# Nanobody variants against the acetolactate synthase 2 small subunit

The target was the bacterial acetolactate synthase 2 small subunit.

Target sequence: MNNYKLIIMTDDRQVVLERILQVTRYRGFLINGINAQVNTGNQIATIELYVSSERPIELLIDQINKLIDIKGVKVDNKAENNSAQQHSA

Starting nanobody sequence: EVQLVESGGGLVQAGGSLRLFCAASGFTVSKASTAWLRQAPGKRREWVALISRRGIEVYAKSVKDRFTISRDNAKNTVSLQMNSLKPEDTAIYFCAKLNGSLSLSSASWGQGTQVTVSS

Predicted complex (target, then binder):
């Protein structure tokens, strides 16, 4: 079981948020948390999504990238790779 | 007080390159998340690239593999290297300091620098 943080740049956060959560669950990723600020109008948003899974994170990244309102997505795994996450393992 | 000043814009032919600079004062670029955004005439402002406080780089799909965001801690600047420029990259480019959870709602903004890519 690996833990990941995704940084997602979006437009139109209202519709995209629903789609991101749907895709994440459907692909078998456990959602540990989400940080998104809901604004009205044509506002650019950033979403932080925390997930865990035995599956490769690239599967989720690829599916998120296919969503129409997603501008970009990247995994933040520097802390995971270089910190206490290699810890007791 | 936080200030951001963009520079490096200009006229360039398609396929060319430009490097934009964002001079920051009132904060340390290595301890903040910053972004480049752009706005073409008649269009909404859109993401170009983001560099998180931790150094994670995120790019808009339209510029991925062509643009590179970076920080220079010694000069307290953020830069955007733009390669393989296309006419659709024509816009005013803005540098922004993101507050809190990478939110633009209380971000500090520069005045922008014009990039014009001729066909």
């Amino acid at each position: 079981m690996n833990n990941y943080k995704l940084i997602i740049m979006t437009d139109d956060r209202q519709v995209v948020l629903e789609r991101i959560l749907q895709v994440t669950r459907y692909r078998g990723f456990l959602i540990n948390g989400i940080n998104a600020q809901v604004n009205t109008g044509n506002q650019i948003a950033t979403i932080e999504l925390y997930v865990s899974s035995e599956r490769p994170i690239e599967l989720l990244i690829d599916q998120i990238n296919k969503l129409i309102d997603i501008k970009g997505v990247k995994v933040d795994n520097k802390a995971e790779n270089n910190s206490a996450q290699q810890h007791s393992a | 007080e936080v200030q951001l000043v963009e520079s490096g814009g200009g006229l360039v032919q398609a396929g060319g390159s430009l490097r934009l600079f964002c001079a920051a004062s009132g904060f340390t670029v290595s301890k903040a998340s910053t972004a480049w955004l752009r706005q073409a005439p008649g269009k909404r402002r859109e993401w170009v690239a983001l560099i998180s406080r931790r150094g994670i780089e995120v790019y808009a799909k339209s510029v991925k593999d062509r643009f590179t965001i970076s920080r220079d801690n010694a000069k307290n600047t953020v830069s955007l290297q733009m390669n393989s420029l296309k006419p659709e990259d024509t816009a005013i480019y803005f540098c922004a300091k993101l507050n809190g959870s990478l939110s633009l709602s209380s971000a500090s903004w520069g005045q922008g620098t014009q990039v014009t890519v001729s066909s």

All structures and binding outcomes reported here were computed, and none was measured experimentally.

## 1. L104I

Carrying L104I in CDR3, the binder formed a weaker predicted interaction with the target than the baseline, which was the starting design. The mutation moved a hydrophobic branch closer to the backbone. Neither design could be placed reliably on the target, so contacts could not explain the result.

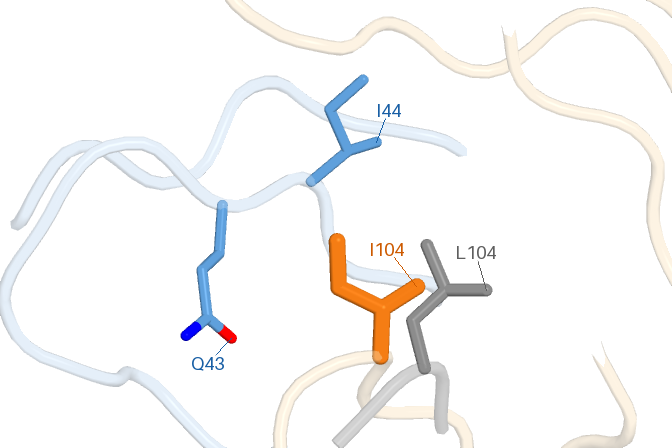
L104I near target Q43 and I44, with the old side chain gray, the new one orange and target residues blue. Only one of the repeated predictions is pictured each time, with dashes for its possible hydrogen bonds; the text goes by what most predictions agree on, which may be fewer bonds.

## 2. L102V

In the L102V variant, predicted binding was weaker than in the baseline. Valine shortened this CDR3 side chain while keeping it hydrophobic. The binding geometry was uncertain both before and after, leaving the cause unresolved.

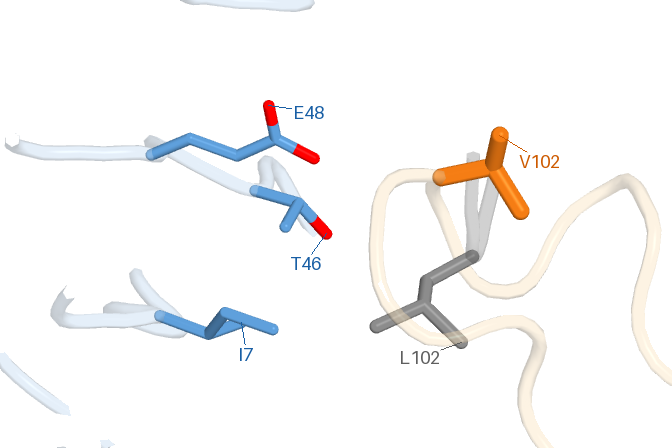
L102V with target I7, T46 and E48.

## 3. L104Y

L104Y was predicted to render the binder less potent at binding than the baseline. It put a large aromatic ring into CDR3, but again no dependable complex emerged to interpret. The starting design remained the baseline.

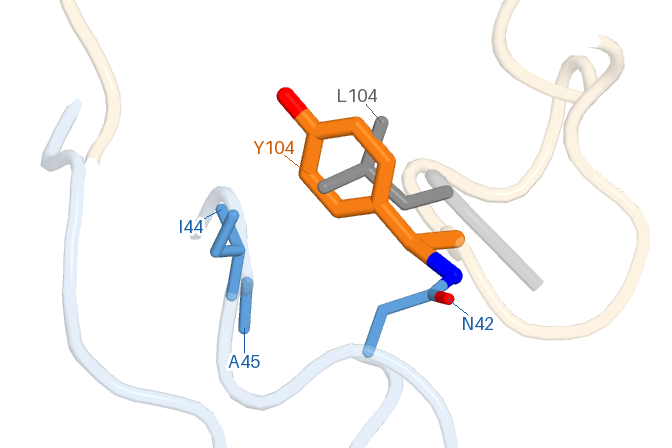
L104Y with target N42, I44 and A45.

## 4. I56R

Due to I56R in CDR2, the modelled interaction was undermined. A compact hydrophobic side chain became long and positively charged. Neither design had a well-defined placement from which to read contacts, and the candidate was dropped.

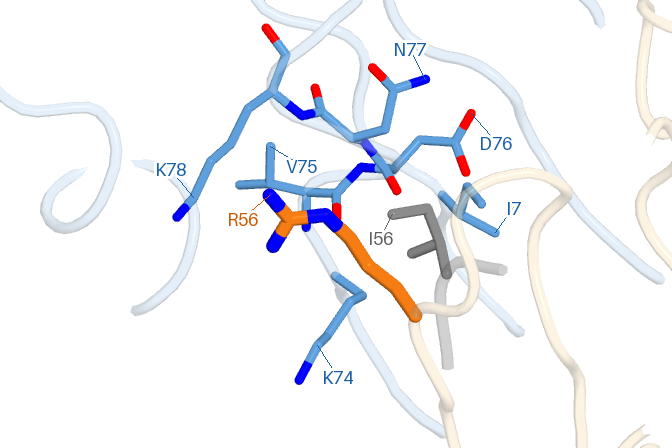
I56R with target I7 and K74 through K78.

## 5. Y59V

The Y59V variant's predicted grip on the target was far tighter than before. The binder now adopted a well-defined position, in which V59 of CDR2 only grazed target M9, K71 and G72. Such marginal contact suggested that the benefit came from removing a bulky ring that had hindered close approach. This candidate became the baseline.

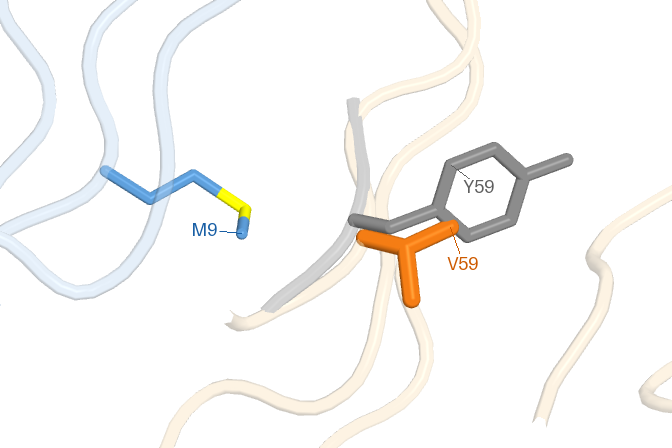
Y59V with target M9.

## 6. S52Q

Carrying S52Q in CDR2, the binder was predicted to interact more weakly than the baseline. Serine had only brushed target I7, whereas the longer glutamine rested against it, and the backbone of binder E57 gained a hydrogen bond to target K74. However, binder I56 lost its packing against I7. The polar glutamine may have displaced a better partner for that hydrophobic residue.

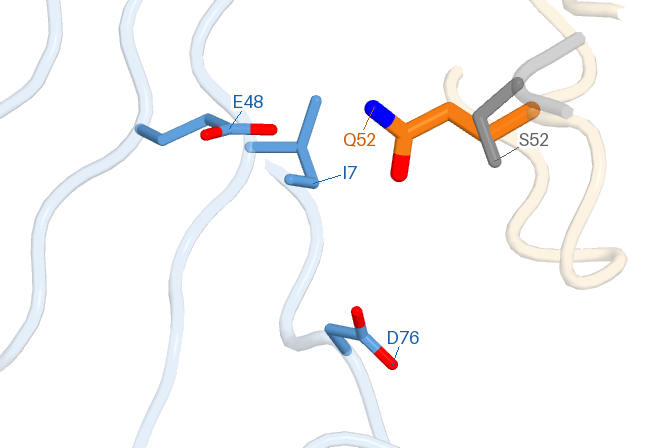
S52Q with target I7, E48 and D76.

## 7. R54Y

In the R54Y variant, computed binding was far weaker than in the baseline. R54 of CDR2 had formed a salt bridge with target D76 and engaged target K78 through packing and backbone hydrogen bonding. With tyrosine, the binder could no longer be placed reliably, consistent with the charge pair having anchored this loop.

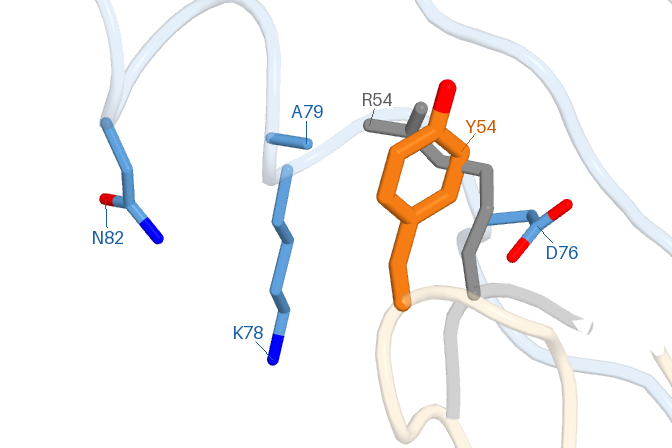
R54Y with target D76, K78, A79 and N82.

## 8. L104I

L104I, now combined with Y59V, was predicted to make the binder more potent at binding than the baseline. Leucine had lain against target I44, and isoleucine reached target loop residue N42 as well. Binder S105 gained contact with target T40, while binder K61 lost a hydrogen bond to the backbone of target L67.

The contrast with candidate 1 suggested that isoleucine's shape helped only once the binder was well seated. The mutation was carried forward.

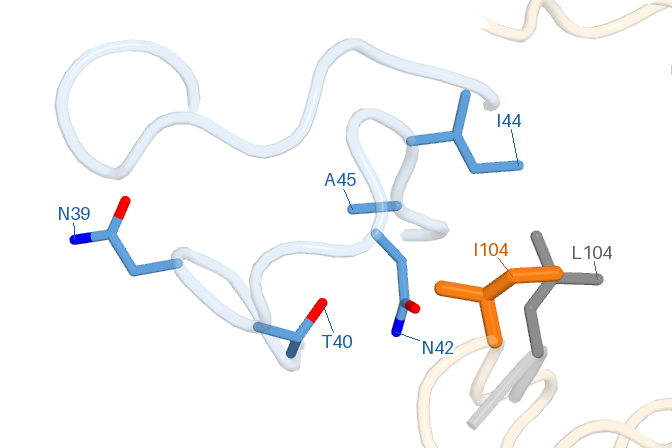
L104I with target N39, T40, N42, I44 and A45.

## 9. E57A

Due to E57A in CDR2, the predicted interaction was weakened. Both side chains made only glancing contact with target K74, but neighboring binder I56 lost its packing against target I7 and K74. Binder S52 gained a hydrogen bond to target D76, and binder R54 exchanged a hydrogen bond to the backbone of target K78 for one to that of D76. The loop may have shifted at the expense of nonpolar contact, and lost attraction between glutamate and K74 may also have contributed.

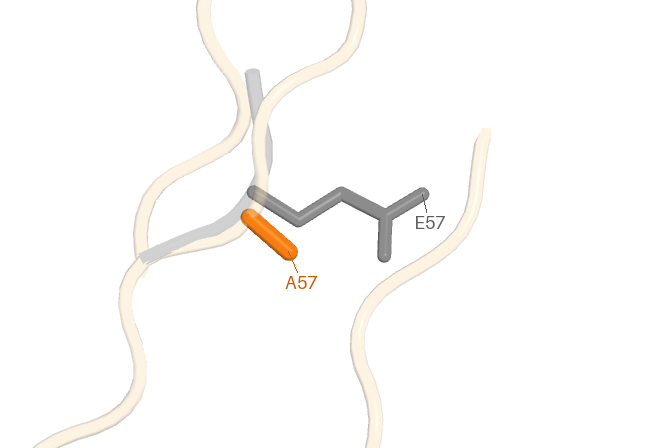
E57A, with no target residue near enough to be drawn.

## 10. R54K

The R54K variant's modelled grip was far looser than the baseline's. Lysine kept the positive charge but merely skimmed target D76 and N77, losing arginine's salt bridge to D76 and its hydrogen bonding with target K78. Binder I56 also lost contact with target I7 and K78, as did binder I104 with target N42. Charge alone appeared insufficient, probably because the site needed the reach and hydrogen-bonding geometry of arginine's guanidinium group.

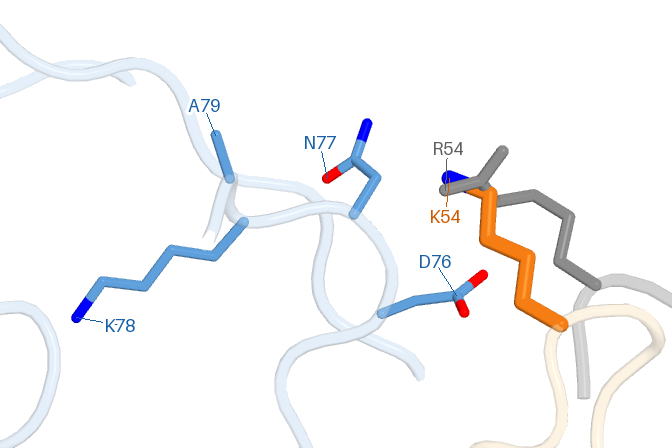
R54K with target D76 through A79.

## 11. N99G

Carrying N99G in CDR3, the binder formed a stronger predicted interaction than the baseline. Neither residue contacted the target persistently, so the effect appeared indirect. Binder I104 gained packing against target V38 and N39 and gave up target N42, which binder R45 now touched. Binder L37 lost contact with target I44, and binder S105 lost a hydrogen bond to target Q37.

Glycine's backbone freedom may have let CDR3 settle against the target strand bearing V38 and N39. N99G joined Y59V and L104I in the baseline.

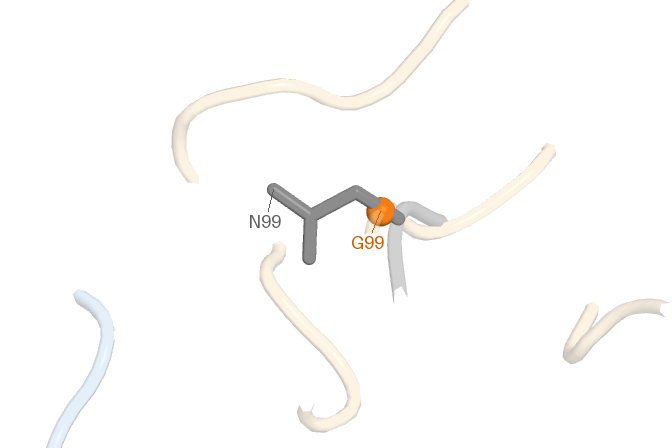
N99G, with no target residue within drawing range.

## 12. I56Y

In the I56Y variant, predicted binding was far weaker than in the baseline. Isoleucine had nestled against target I7, K74 and D76. Tyrosine instead lay along target D76, N77 and K78 and hydrogen-bonded to the target backbone from N77 to A79. These new polar contacts apparently could not replace a compact hydrophobic fit against the strand residues I7 and K74.

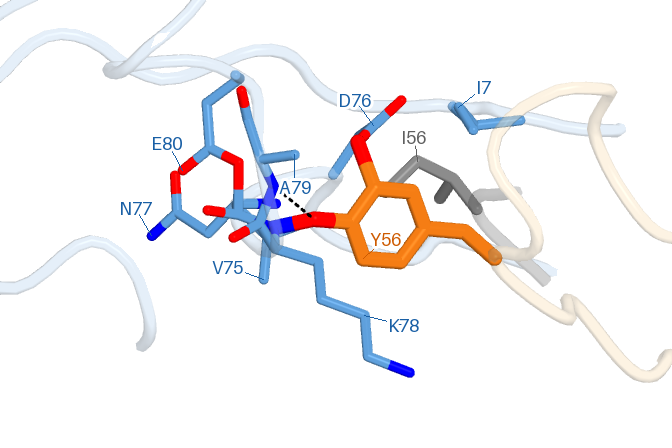
I56Y with target I7 and V75 through E80.

## 13. R54Y

R54Y, retested in the updated baseline, was predicted to render the binder far less potent at binding. Tyrosine leaned against target D76 but could not reproduce arginine's salt bridge. A new hydrogen bond between binder R45 and target N42 did not compensate. As in candidate 7, the missing charge pair was the likely cause.

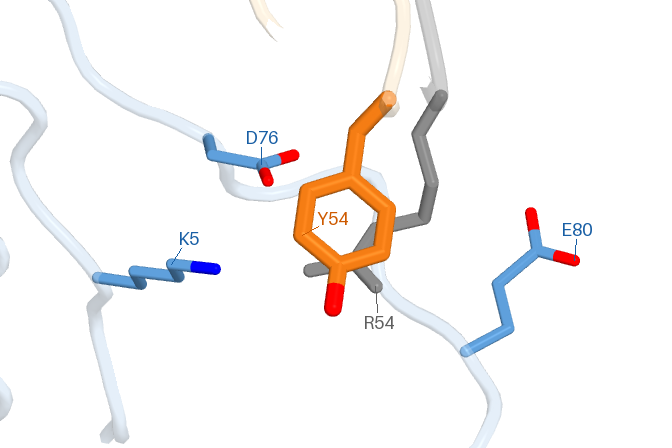
R54Y with target K5, D76 and E80.

## 14. I104L

Due to I104L, which restored the starting residue, the computed interaction was undermined. Leucine retained contact with target N39, I44 and A45 but lost V38. Together with candidate 8, this suggested that branching near the backbone fitted the surface better, and I104 was retained.

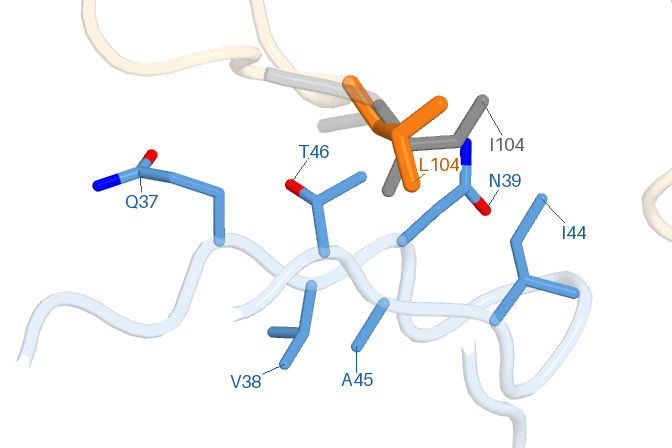
I104L with target Q37 through N39 and I44 through T46.

## 15. L50T

The L50T variant's predicted grip was far looser than before. L50 of CDR2 had covered target I7 and M9, whereas the smaller, polar threonine scarcely reached M9. Binder framework residue W47 gained contact with target G72 but lost its packing and hydrogen bond with target T10, and binder R45 lost target N42. Uncovering the hydrophobic strand residues probably unsettled the surrounding interface as well.

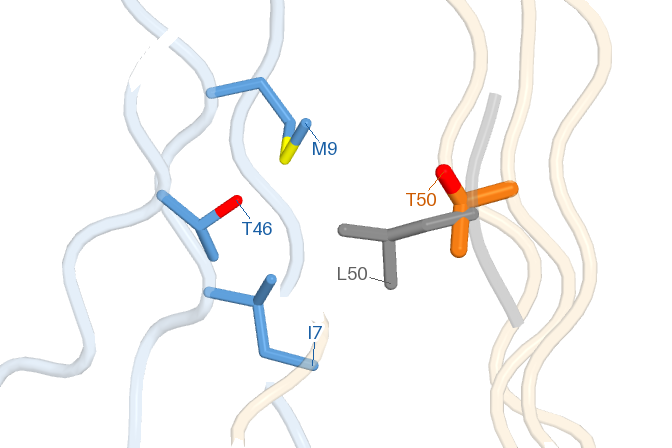
L50T with target I7, M9 and T46.

## 16. V58Y

Carrying V58Y in CDR2, the binder formed a far weaker modelled interaction than the baseline. Valine had fitted among target strand residues I7, M9, G72, V73 and K74. The tyrosine variant had no reliable binding geometry, plausibly because its ring was too large for that space.

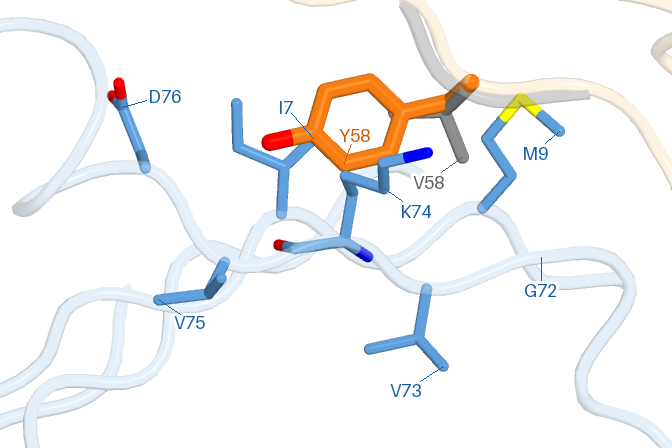
V58Y superimposed on the earlier design's pose, with target I7, M9 and G72 through D76.

## 17. I56K

In the I56K variant, expected binding was weaker than in the baseline. Lysine kept contact with target D76, without forming a salt bridge, and lost target I7 and K74. Binder S52 gained a hydrogen bond to D76, and binder R54 gained contact with target N77. As with I56Y, the loss of hydrophobic packing seemed to outweigh the additions.

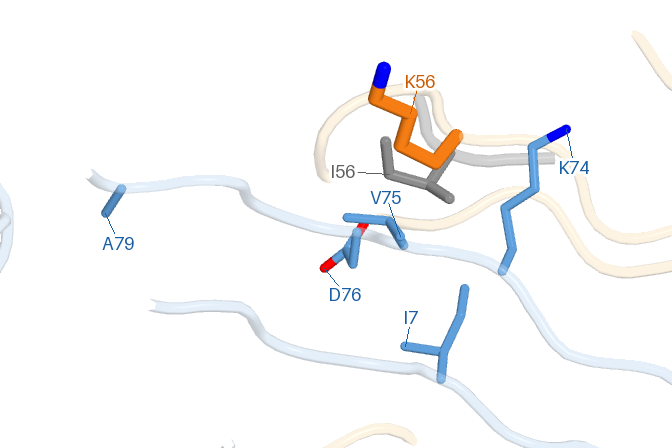
I56K with target I7, K74, V75, D76 and A79.

## Final design and target preferences

The best design was candidate 11, which carried Y59V, N99G and L104I. It was predicted to bind far better than the start, with a confidently modelled interface.

Final sequence: EVQLVESGGGLVQAGGSLRLFCAASGFTVSKASTAWLRQAPGKRREWVALISRRGIEVVAKSVKDRFTISRDNAKNTVSLQMNSLKPEDTAIYFCAKLGGSLSISSASWGQGTQVTVSS

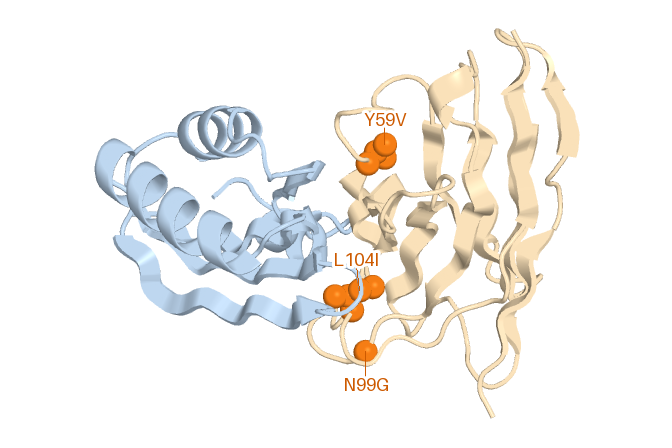
The final complex, with the target pale blue, the binder pale orange and side chains differing from the start as orange spheres.

The predictions favored aliphatic side chains over target I7 and M9, supplied by binder L50, I56 and V58, together with arginine at binder position 54 to pair with target D76. In CDR3, they favored the β-branched I104 against target V38, N39, I44 and A45. Binder L102 rested on target I7, T46 and E48, and binder S103 hydrogen-bonded to target Q37. The small V59 and flexible G99 of the binder appeared to help indirectly.

The framework also carried part of the interface, although it was not varied. Binder W47 spread its ring across a target surface including M9, T10 and I44 through T46. Binder R44 formed a salt bridge with target D11, and binder K61 hydrogen-bonded to the target backbone at N65, L67 and I70.

On the binder, the predictions disfavored tyrosine at 54, 56, 58 or 59, lysine at 54, positive charge at 56, threonine at 50, glutamine at 52 and alanine at 57. Overall, they favored preserving close hydrophobic packing and the arginine salt bridge over gaining hydrogen bonds at their expense.